# Fitting a nanobody to the strands of an ASCH domain

An exposed β-sheet is an awkward thing to grip. Greasy side chains lie close to charged ones, so a binder has to cover the former without stranding the latter away from water. That was the problem posed by this site on an ASCH domain-containing protein from Thermoprotei.

The target sequence: MLKRLVFKLDYAGKILSGEKVTTIRMHASVREGDIVEVYVGHARVGKALITRVVKKRLSEVSDEEARLDGFRSREELIRALGKIYGKKRVEGDPEVYIIEFKLL

The starting binder, a 119-residue nanobody: QVQLQESGGGLVQAGGSLRLSCAASGSFSSVYFNGWYRQAPGKLRELVAAINGDGDIIYADSVKGRFTISRDNAKNTVYLQMNSLKAEDTAVYYCNAFVRPGSRPRMYWGQGTQVTVSS

Backbone model:
Amino acid sequence: MLKRLVFKLDYAGKILSGEKVTTIRMHASVREGDIVEVYVGHARVGKALITRVVKKRLSEVSDEEARLDGFRSREELIRALGKIYGKKRVEGDPEVYIIEFKLL
Amino acid sequence: QVQLQESGGGLVQAGGSLRLSCAASGSFSSVYFNGWYRQAPGKLRELVAAINGDGDIIYADSVKGRFTISRDNAKNTVYLQMNSLKAEDTAVYYCNAFVRPGSRPRMYWGQGTQVTVSS
Repeated sequence: MLKRLVFKLDYAGKILSGEKVTTIRMHASVREGDIVEVYVGHARVGKALITRVVKKRLSEVSDEEARLDGFRSREELIRALGKIYGKKRVEGDPEVYIIEFKLL
Repeated sequence: QVQLQESGGGLVQAGGSLRLSCAASGSFSSVYFNGWYRQAPGKLRELVAAINGDGDIIYADSVKGRFTISRDNAKNTVYLQMNSLKAEDTAVYYCNAFVRPGSRPRMYWGQGTQVTVSS
């Protein structure tokens, strides 16, 4: 049974276009070399190879890393994470995982 | 550097079988993923089968039950056994490998091998 990466429906276009090639999360159960099922909402859109998993403080995430995650800037990424995890948690400079994936 | 060498392609009658091989050479410490892909004229390259370092295997729906991927770790070689071949399997078949030649894993591609299925 393959592991799953689930994305909100509003990321569908960016994932399928290749604009979003990472996901940044506070928890990760995937490692480099994993093959995963990719879901956007409830729809299975394909499979991906996990090509990199990097753990760092949110304050260490660059504008370039935010752009690979499908955002225009680091500030846009932080606002999005605040909506998902809450502003208080994001302001605490938590550790995050940058998970790079390649659609198969 | 890492090089991939495909072999085993050719002309085969519909219903027949072929076994493709992809041998990896060069300096690398880990094999994370091997894939077989195909591209027919006028079509996008598509994944046919893949195997990762943990032995997880996936197949395209169009080849399930007919194709088998396997890997010989001692030879750094991945195979694609293709049975019950159909005209629609005609394509150039490519292998790739996600391996670690240095500090970070990298994706390498072979040059491709032609498979032609005649009716």

All structures and binding outcomes here are computational predictions, not experimental measurements. Numbering runs sequentially along each chain, without an antibody numbering scheme.

The target offered hydrophobic I35, L49 and L104 on its strands, along with charged R31 and E32 in a loop. Each candidate carried substitutions in the nanobody and was compared with the parent, the best design up to that point.

## 1. F33Y/I58F

Given F33Y/I58F, the candidate was expected to roughly equal the parent in binding, and it was not kept. Originally, F33 in CDR1 rested against the target's I35, L49 and L104, and I58 in CDR2 against its I35 and K47. The candidate docked differently, with Y33 on target A12, G13 and L16, and F58 on target L9 and D10. The tie therefore said little about how either ring suited the original site.

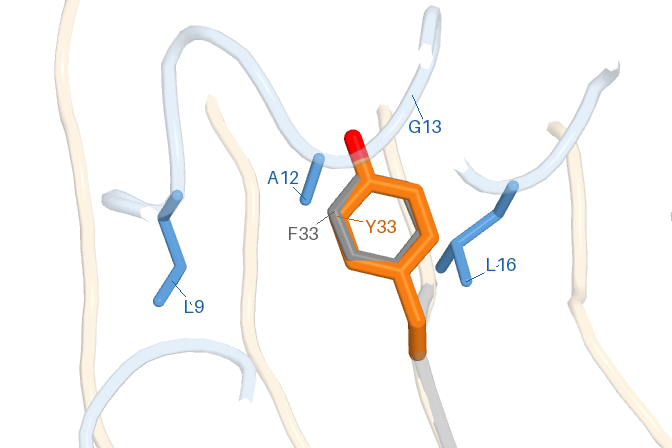
F33Y near target L9, A12, G13 and L16, with the old binder laid onto the new pose; the old side chain is gray, the new one orange and target residues blue. Each close-up shows one of several predicted models, with close polar atoms joined by dashes; the text goes by what most predictions agree on, which may be fewer bonds.

## 2. F33W

With F33W applied, predicted binding weakened sharply. The phenyl ring had covered target I35, L49 and L104, whereas the tryptophan version could not be placed reliably. An indole is hydrophobic too, but probably too broad for this spot. The starting design remained the parent.

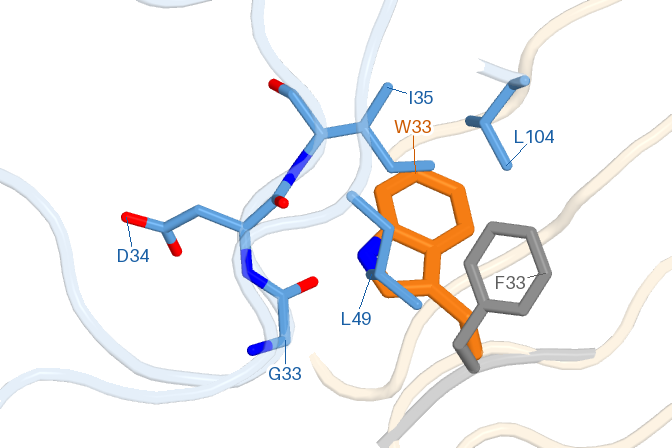
F33W laid onto the earlier pose, with target G33, D34, I35, L49 and L104.

## 3. P105S

The predicted affinity of the P105S candidate came out ahead, making it the new parent. In CDR3, proline had simply leaned against target E32, while serine formed a hydrogen bond to it. The binder's F98 also reached E32, although its Y32 lost touch with target G33. A small hydroxyl donor suits a carboxylate, which plausibly explained the gain, though removing proline may also have relaxed the loop.

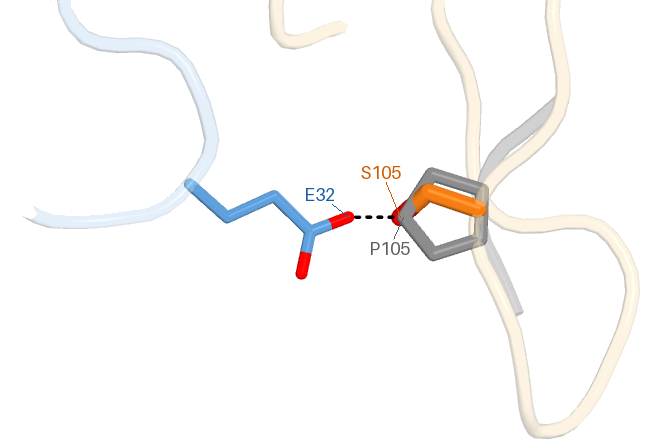
P105S beside target E32.

## 4. F33W/D56N

The F33W/D56N candidate was predicted to bind far worse and was dropped. F33 had sat on the target's hydrophobic patch and D56, in CDR2, against target L2, but no dependable arrangement emerged for their replacements. Tryptophan alone had done similar damage, so the effect of neutralizing D56 remained unknown.

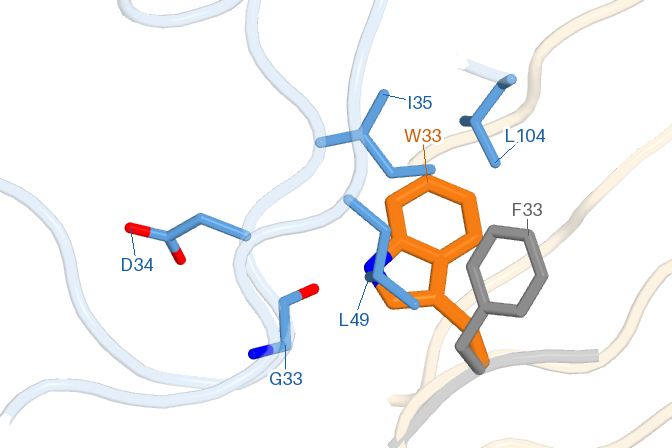
F33W laid onto the earlier pose, among target G33, D34, I35, L49 and L104.

## 5. F98Y/S105R

Incorporating F98Y/S105R was predicted to reduce affinity, so the parent stayed. Y98 in CDR3 kept phenylalanine's contacts with target L49 and T51 but lost E32. R105 replaced serine's hydrogen bond with a salt bridge to that glutamate, while the binder's R100 lost its own bridge and its Y32 lost contact there too. Target L2 passed from the binder's D56 to I58.

The new arginine seemed to displace E32's existing partners, although the two substitutions could not be judged separately.

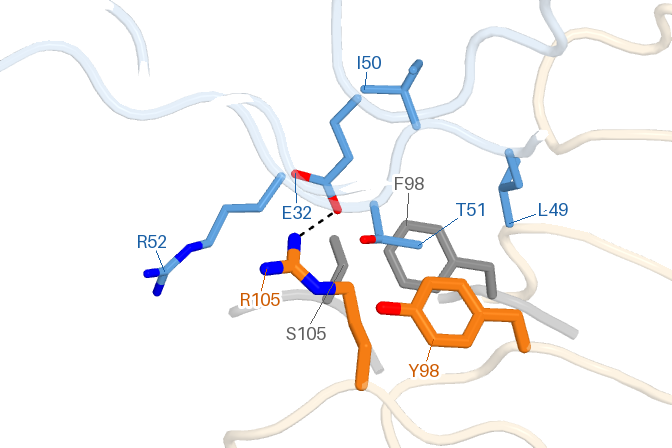
F98Y/S105R with target E32, L49, I50, T51 and R52.

## 6. I58F

Once I58F was in the sequence, computed affinity was much lower, and the candidate was discarded. Isoleucine had fitted against target I35 and K47; with phenylalanine, the docking became uncertain. A rigid ring may not fit where the compact, branched chain did, which would also be consistent with the relocation of candidate 1.

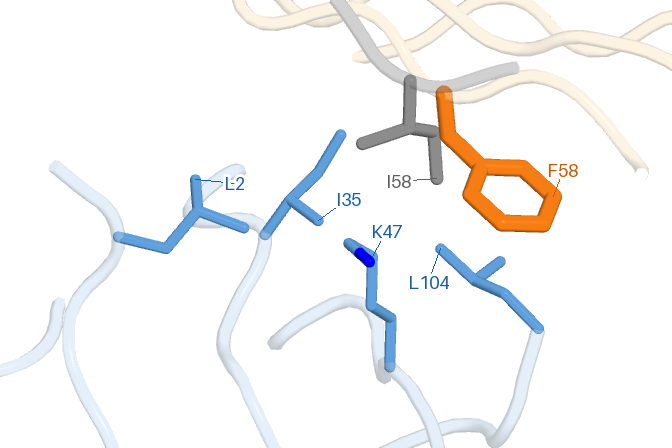
I58F with target L2, I35, K47 and L104.

## 7. N52Y/D56H

Given N52Y/D56H, the candidate was expected to fall far short of the parent, and it was set aside. N52 in CDR2 had hydrogen-bonded to the backbone of target G33 while touching I35, and D56 had met target L2. No trustworthy complex remained. Tyrosine could hardly reproduce a short amide's reach to the backbone, but histidine may have contributed as well.

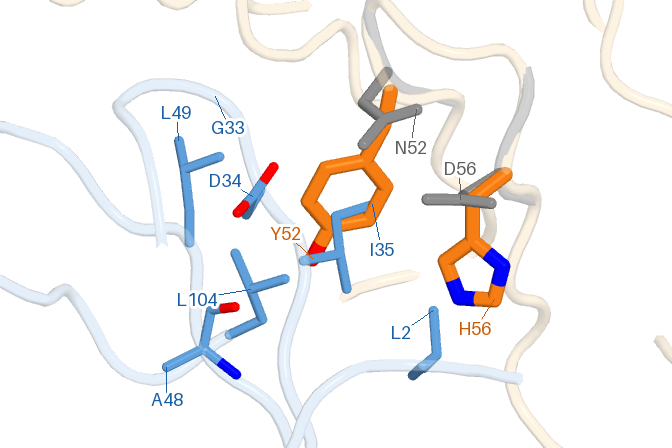
N52Y/D56H laid onto the earlier pose, with target L2, G33, D34, I35, A48, L49 and L104.

## 8. F98D/S105W

When F98D/S105W was applied, modeled binding weakened greatly, leaving the parent in place. The binder's F98 had spanned target E32, L49 and T51, with S105 bonded to E32, but the candidate had no well-defined position. Aspartate would put negative charge near a glutamate and remove cover from a leucine, while tryptophan would replace a small hydroxyl with bulk. Either could have been responsible.

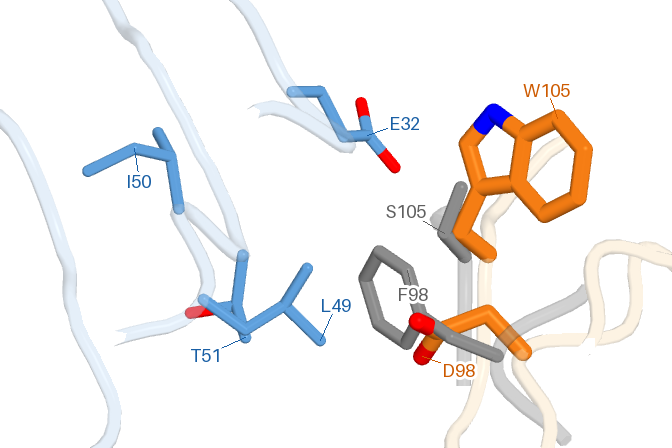
F98D/S105W laid onto the earlier pose, with target E32, L49, I50 and T51.

## 9. I58Y/S105H

The predicted affinity of I58Y/S105H came out far behind, and neither substitution was kept. Isoleucine's contacts with target I35 and K47 and serine's bond to target E32 gave way to an unresolved interface. Another ring at position 58 was a likely cause, leaving histidine's effect unclear.

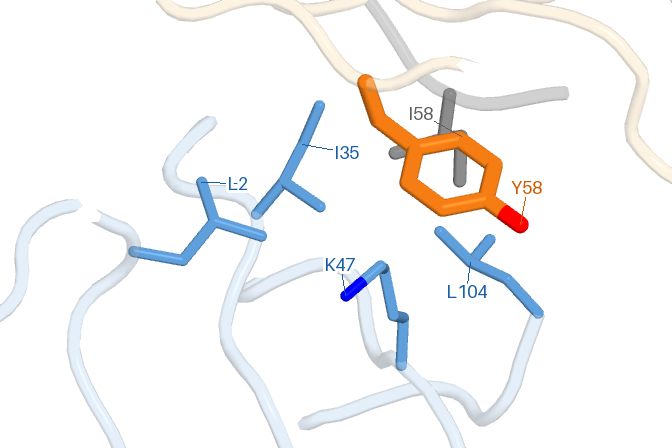
I58Y with target L2, I35, K47 and L104.

## 10. R104S

The R104S candidate was expected to bind about as well as the parent, which was retained. R104 in CDR3 had been close to the like-charged R52 of the target, and serine made no lasting contact. Removing that apparent repulsion brought no clear benefit, perhaps because long, flexible side chains can turn their charges toward water.

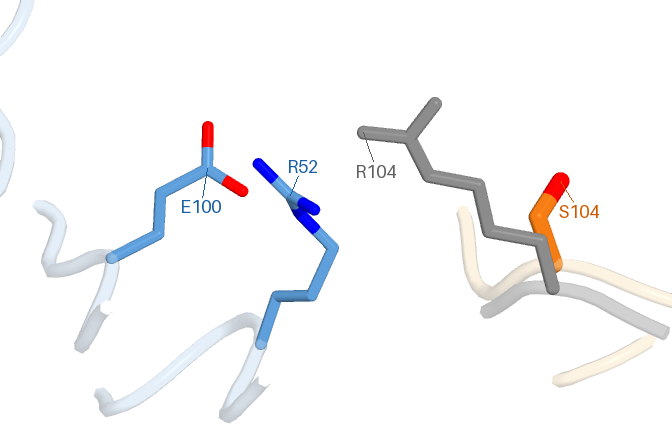
R104S near target R52 and E100.

## 11. F33Y/G55D

Incorporating F33Y/G55D was predicted to boost affinity, and this candidate became the parent. Y33 covered target I35, L49 and L104 just as phenylalanine had, while position 55 in CDR2 made no persistent contact before or after. The contacts did not explain the gain, and neither substitution was tested alone. The model did show that tyrosine could occupy the original patch.

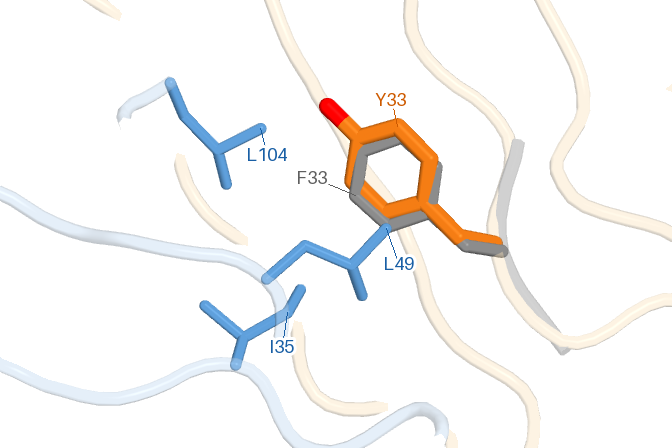
F33Y against target I35, L49 and L104.

## 12. I58T

Once I58T was in place, expected affinity was lower, so isoleucine stayed. Threonine still touched target K47 and added a hydrogen bond to it, but it lost target I35, and the binder's D56 lost target L2. A bond to a probably well-solvated lysine apparently did not repay the missing hydrophobic contact.

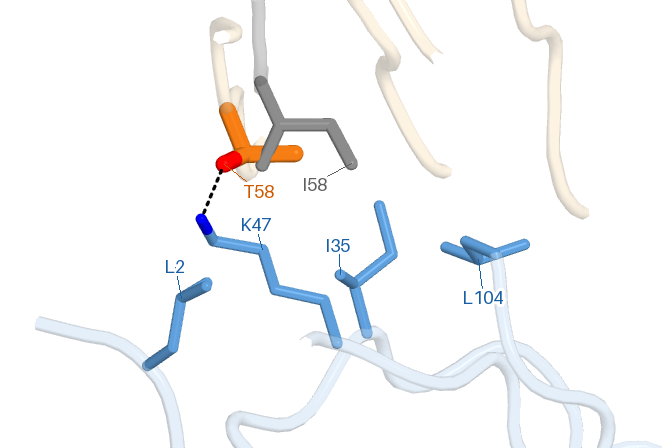
I58T with target L2, I35, K47 and L104.

## 13. I58Y

Given I58Y alone, the candidate was expected to trail the parent badly, and it was rejected. Where isoleucine had met target I35 and K47, tyrosine yielded no credible docking. Together with phenylalanine and threonine, this suggested that position 58 needed hydrophobic surface without aromatic bulk.

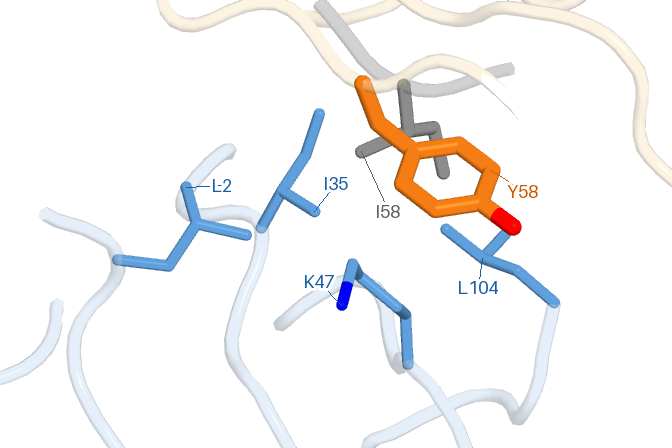
I58Y beside target L2, I35, K47 and L104.

## 14. N52T

With N52T applied, predicted binding fell steeply, and asparagine was retained. Its hydrogen bond to the target's G33 backbone and its contact with I35 had no clear counterpart, as the binder could not be located with confidence. Threonine is polar but shorter and branched. Since tyrosine had also fared poorly here, albeit in a pair, the amide's particular geometry seemed to matter.

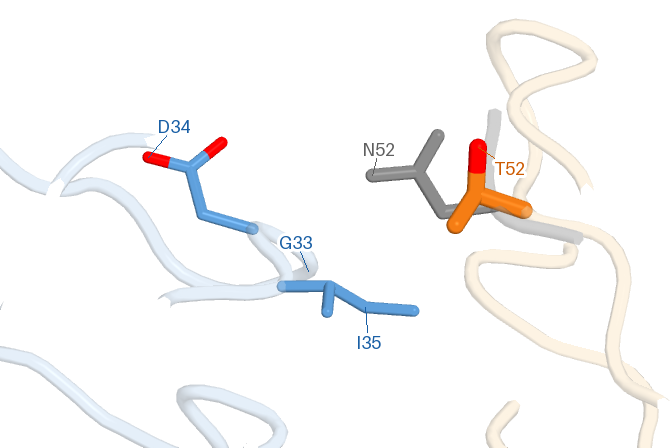
N52T with target G33, D34 and I35.

## 15. D54Y

The computed affinity of D54Y came out about even, and the parent was unchanged. D54 in CDR2 had formed a salt bridge with target R31 while sitting near the like-charged D34. Tyrosine instead lay against target R31 and G33 and hydrogen-bonded to the E32 backbone, while the binder's D56 lost target L2. The gains and losses appeared to cancel.

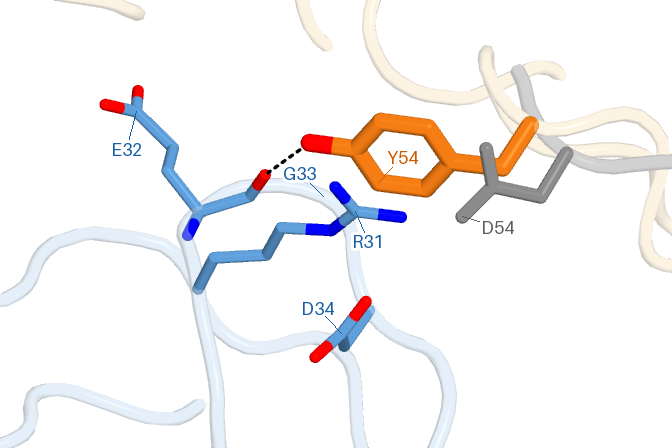
D54Y with target R31, E32, G33 and D34.

## 16. Y32L/G53S

The Y32L/G53S candidate was predicted to bind better than the parent, and both substitutions were kept. L32 in CDR1 rested against target E32 as tyrosine had, and position 53 in CDR2 had no stable target contact as either glycine or serine. The contacts offered no explanation. Leucine may have fitted more comfortably, or serine may have steadied the loop, but neither was tested separately.

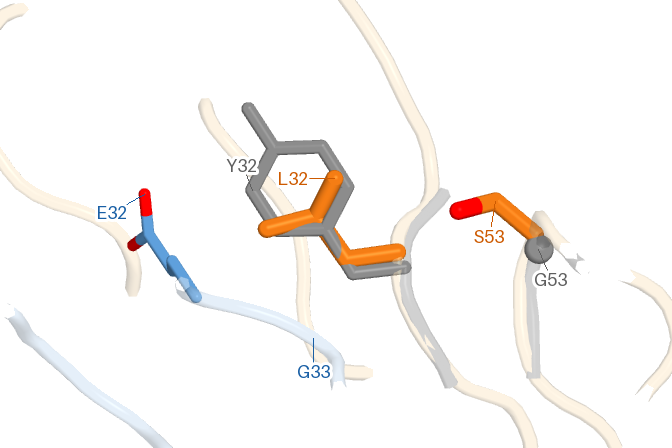
Y32L/G53S near target E32 and G33.

## The resulting design

The best design carried Y32L/F33Y/G53S/G55D/P105S and was predicted to bind far better than the starting nanobody.

Its sequence: QVQLQESGGGLVQAGGSLRLSCAASGSFSSVLYNGWYRQAPGKLRELVAAINSDDDIIYADSVKGRFTISRDNAKNTVYLQMNSLKAEDTAVYYCNAFVRPGSRSRMYWGQGTQVTVSS

Its interface was modeled with confidence. The binder's R104, still near the like charge of target R52, also lay against that residue and formed a salt bridge with target E100.

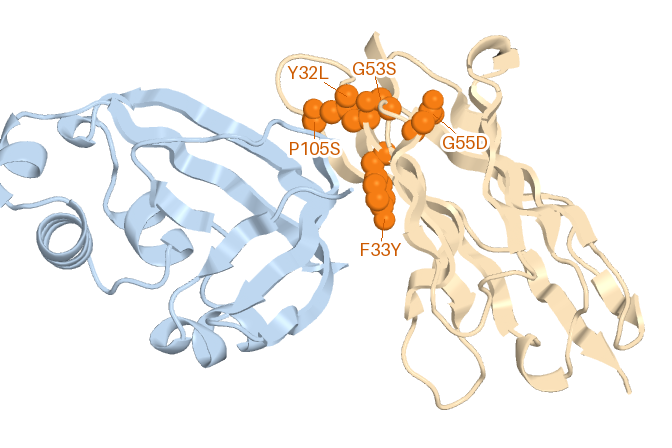
The final complex, with the target pale blue, the binder pale orange and side chains that differ from the start as orange spheres.

## What this target wants

The predictions favored covering the target's I35, L49 and L104 with a single ring, phenylalanine or tyrosine, at binder position 33. Beside it, they favored isoleucine at 58 against target I35 and K47, and asparagine at 52 to reach the target's G33 backbone.

Around target E32, the preferred binder arrangement was a small hydrogen-bonding serine at 105, a salt bridge from R100, and nonpolar contact from L32 and F98, with F98 extending over target L49 and T51. The binder's S53 and D55 arrived in favorable pairs without touching the target steadily, while positions 54 and 104 tolerated quite different side chains.

The models argued against tryptophan at 33, rings or threonine at 58, and replacing N52. Larger residues at 105 and changes to F98 also fared poorly, though only combinations were tried. Overall, the predictions favored closely sized side chains, and a new hydrogen bond or salt bridge did not pay when it cost established contacts.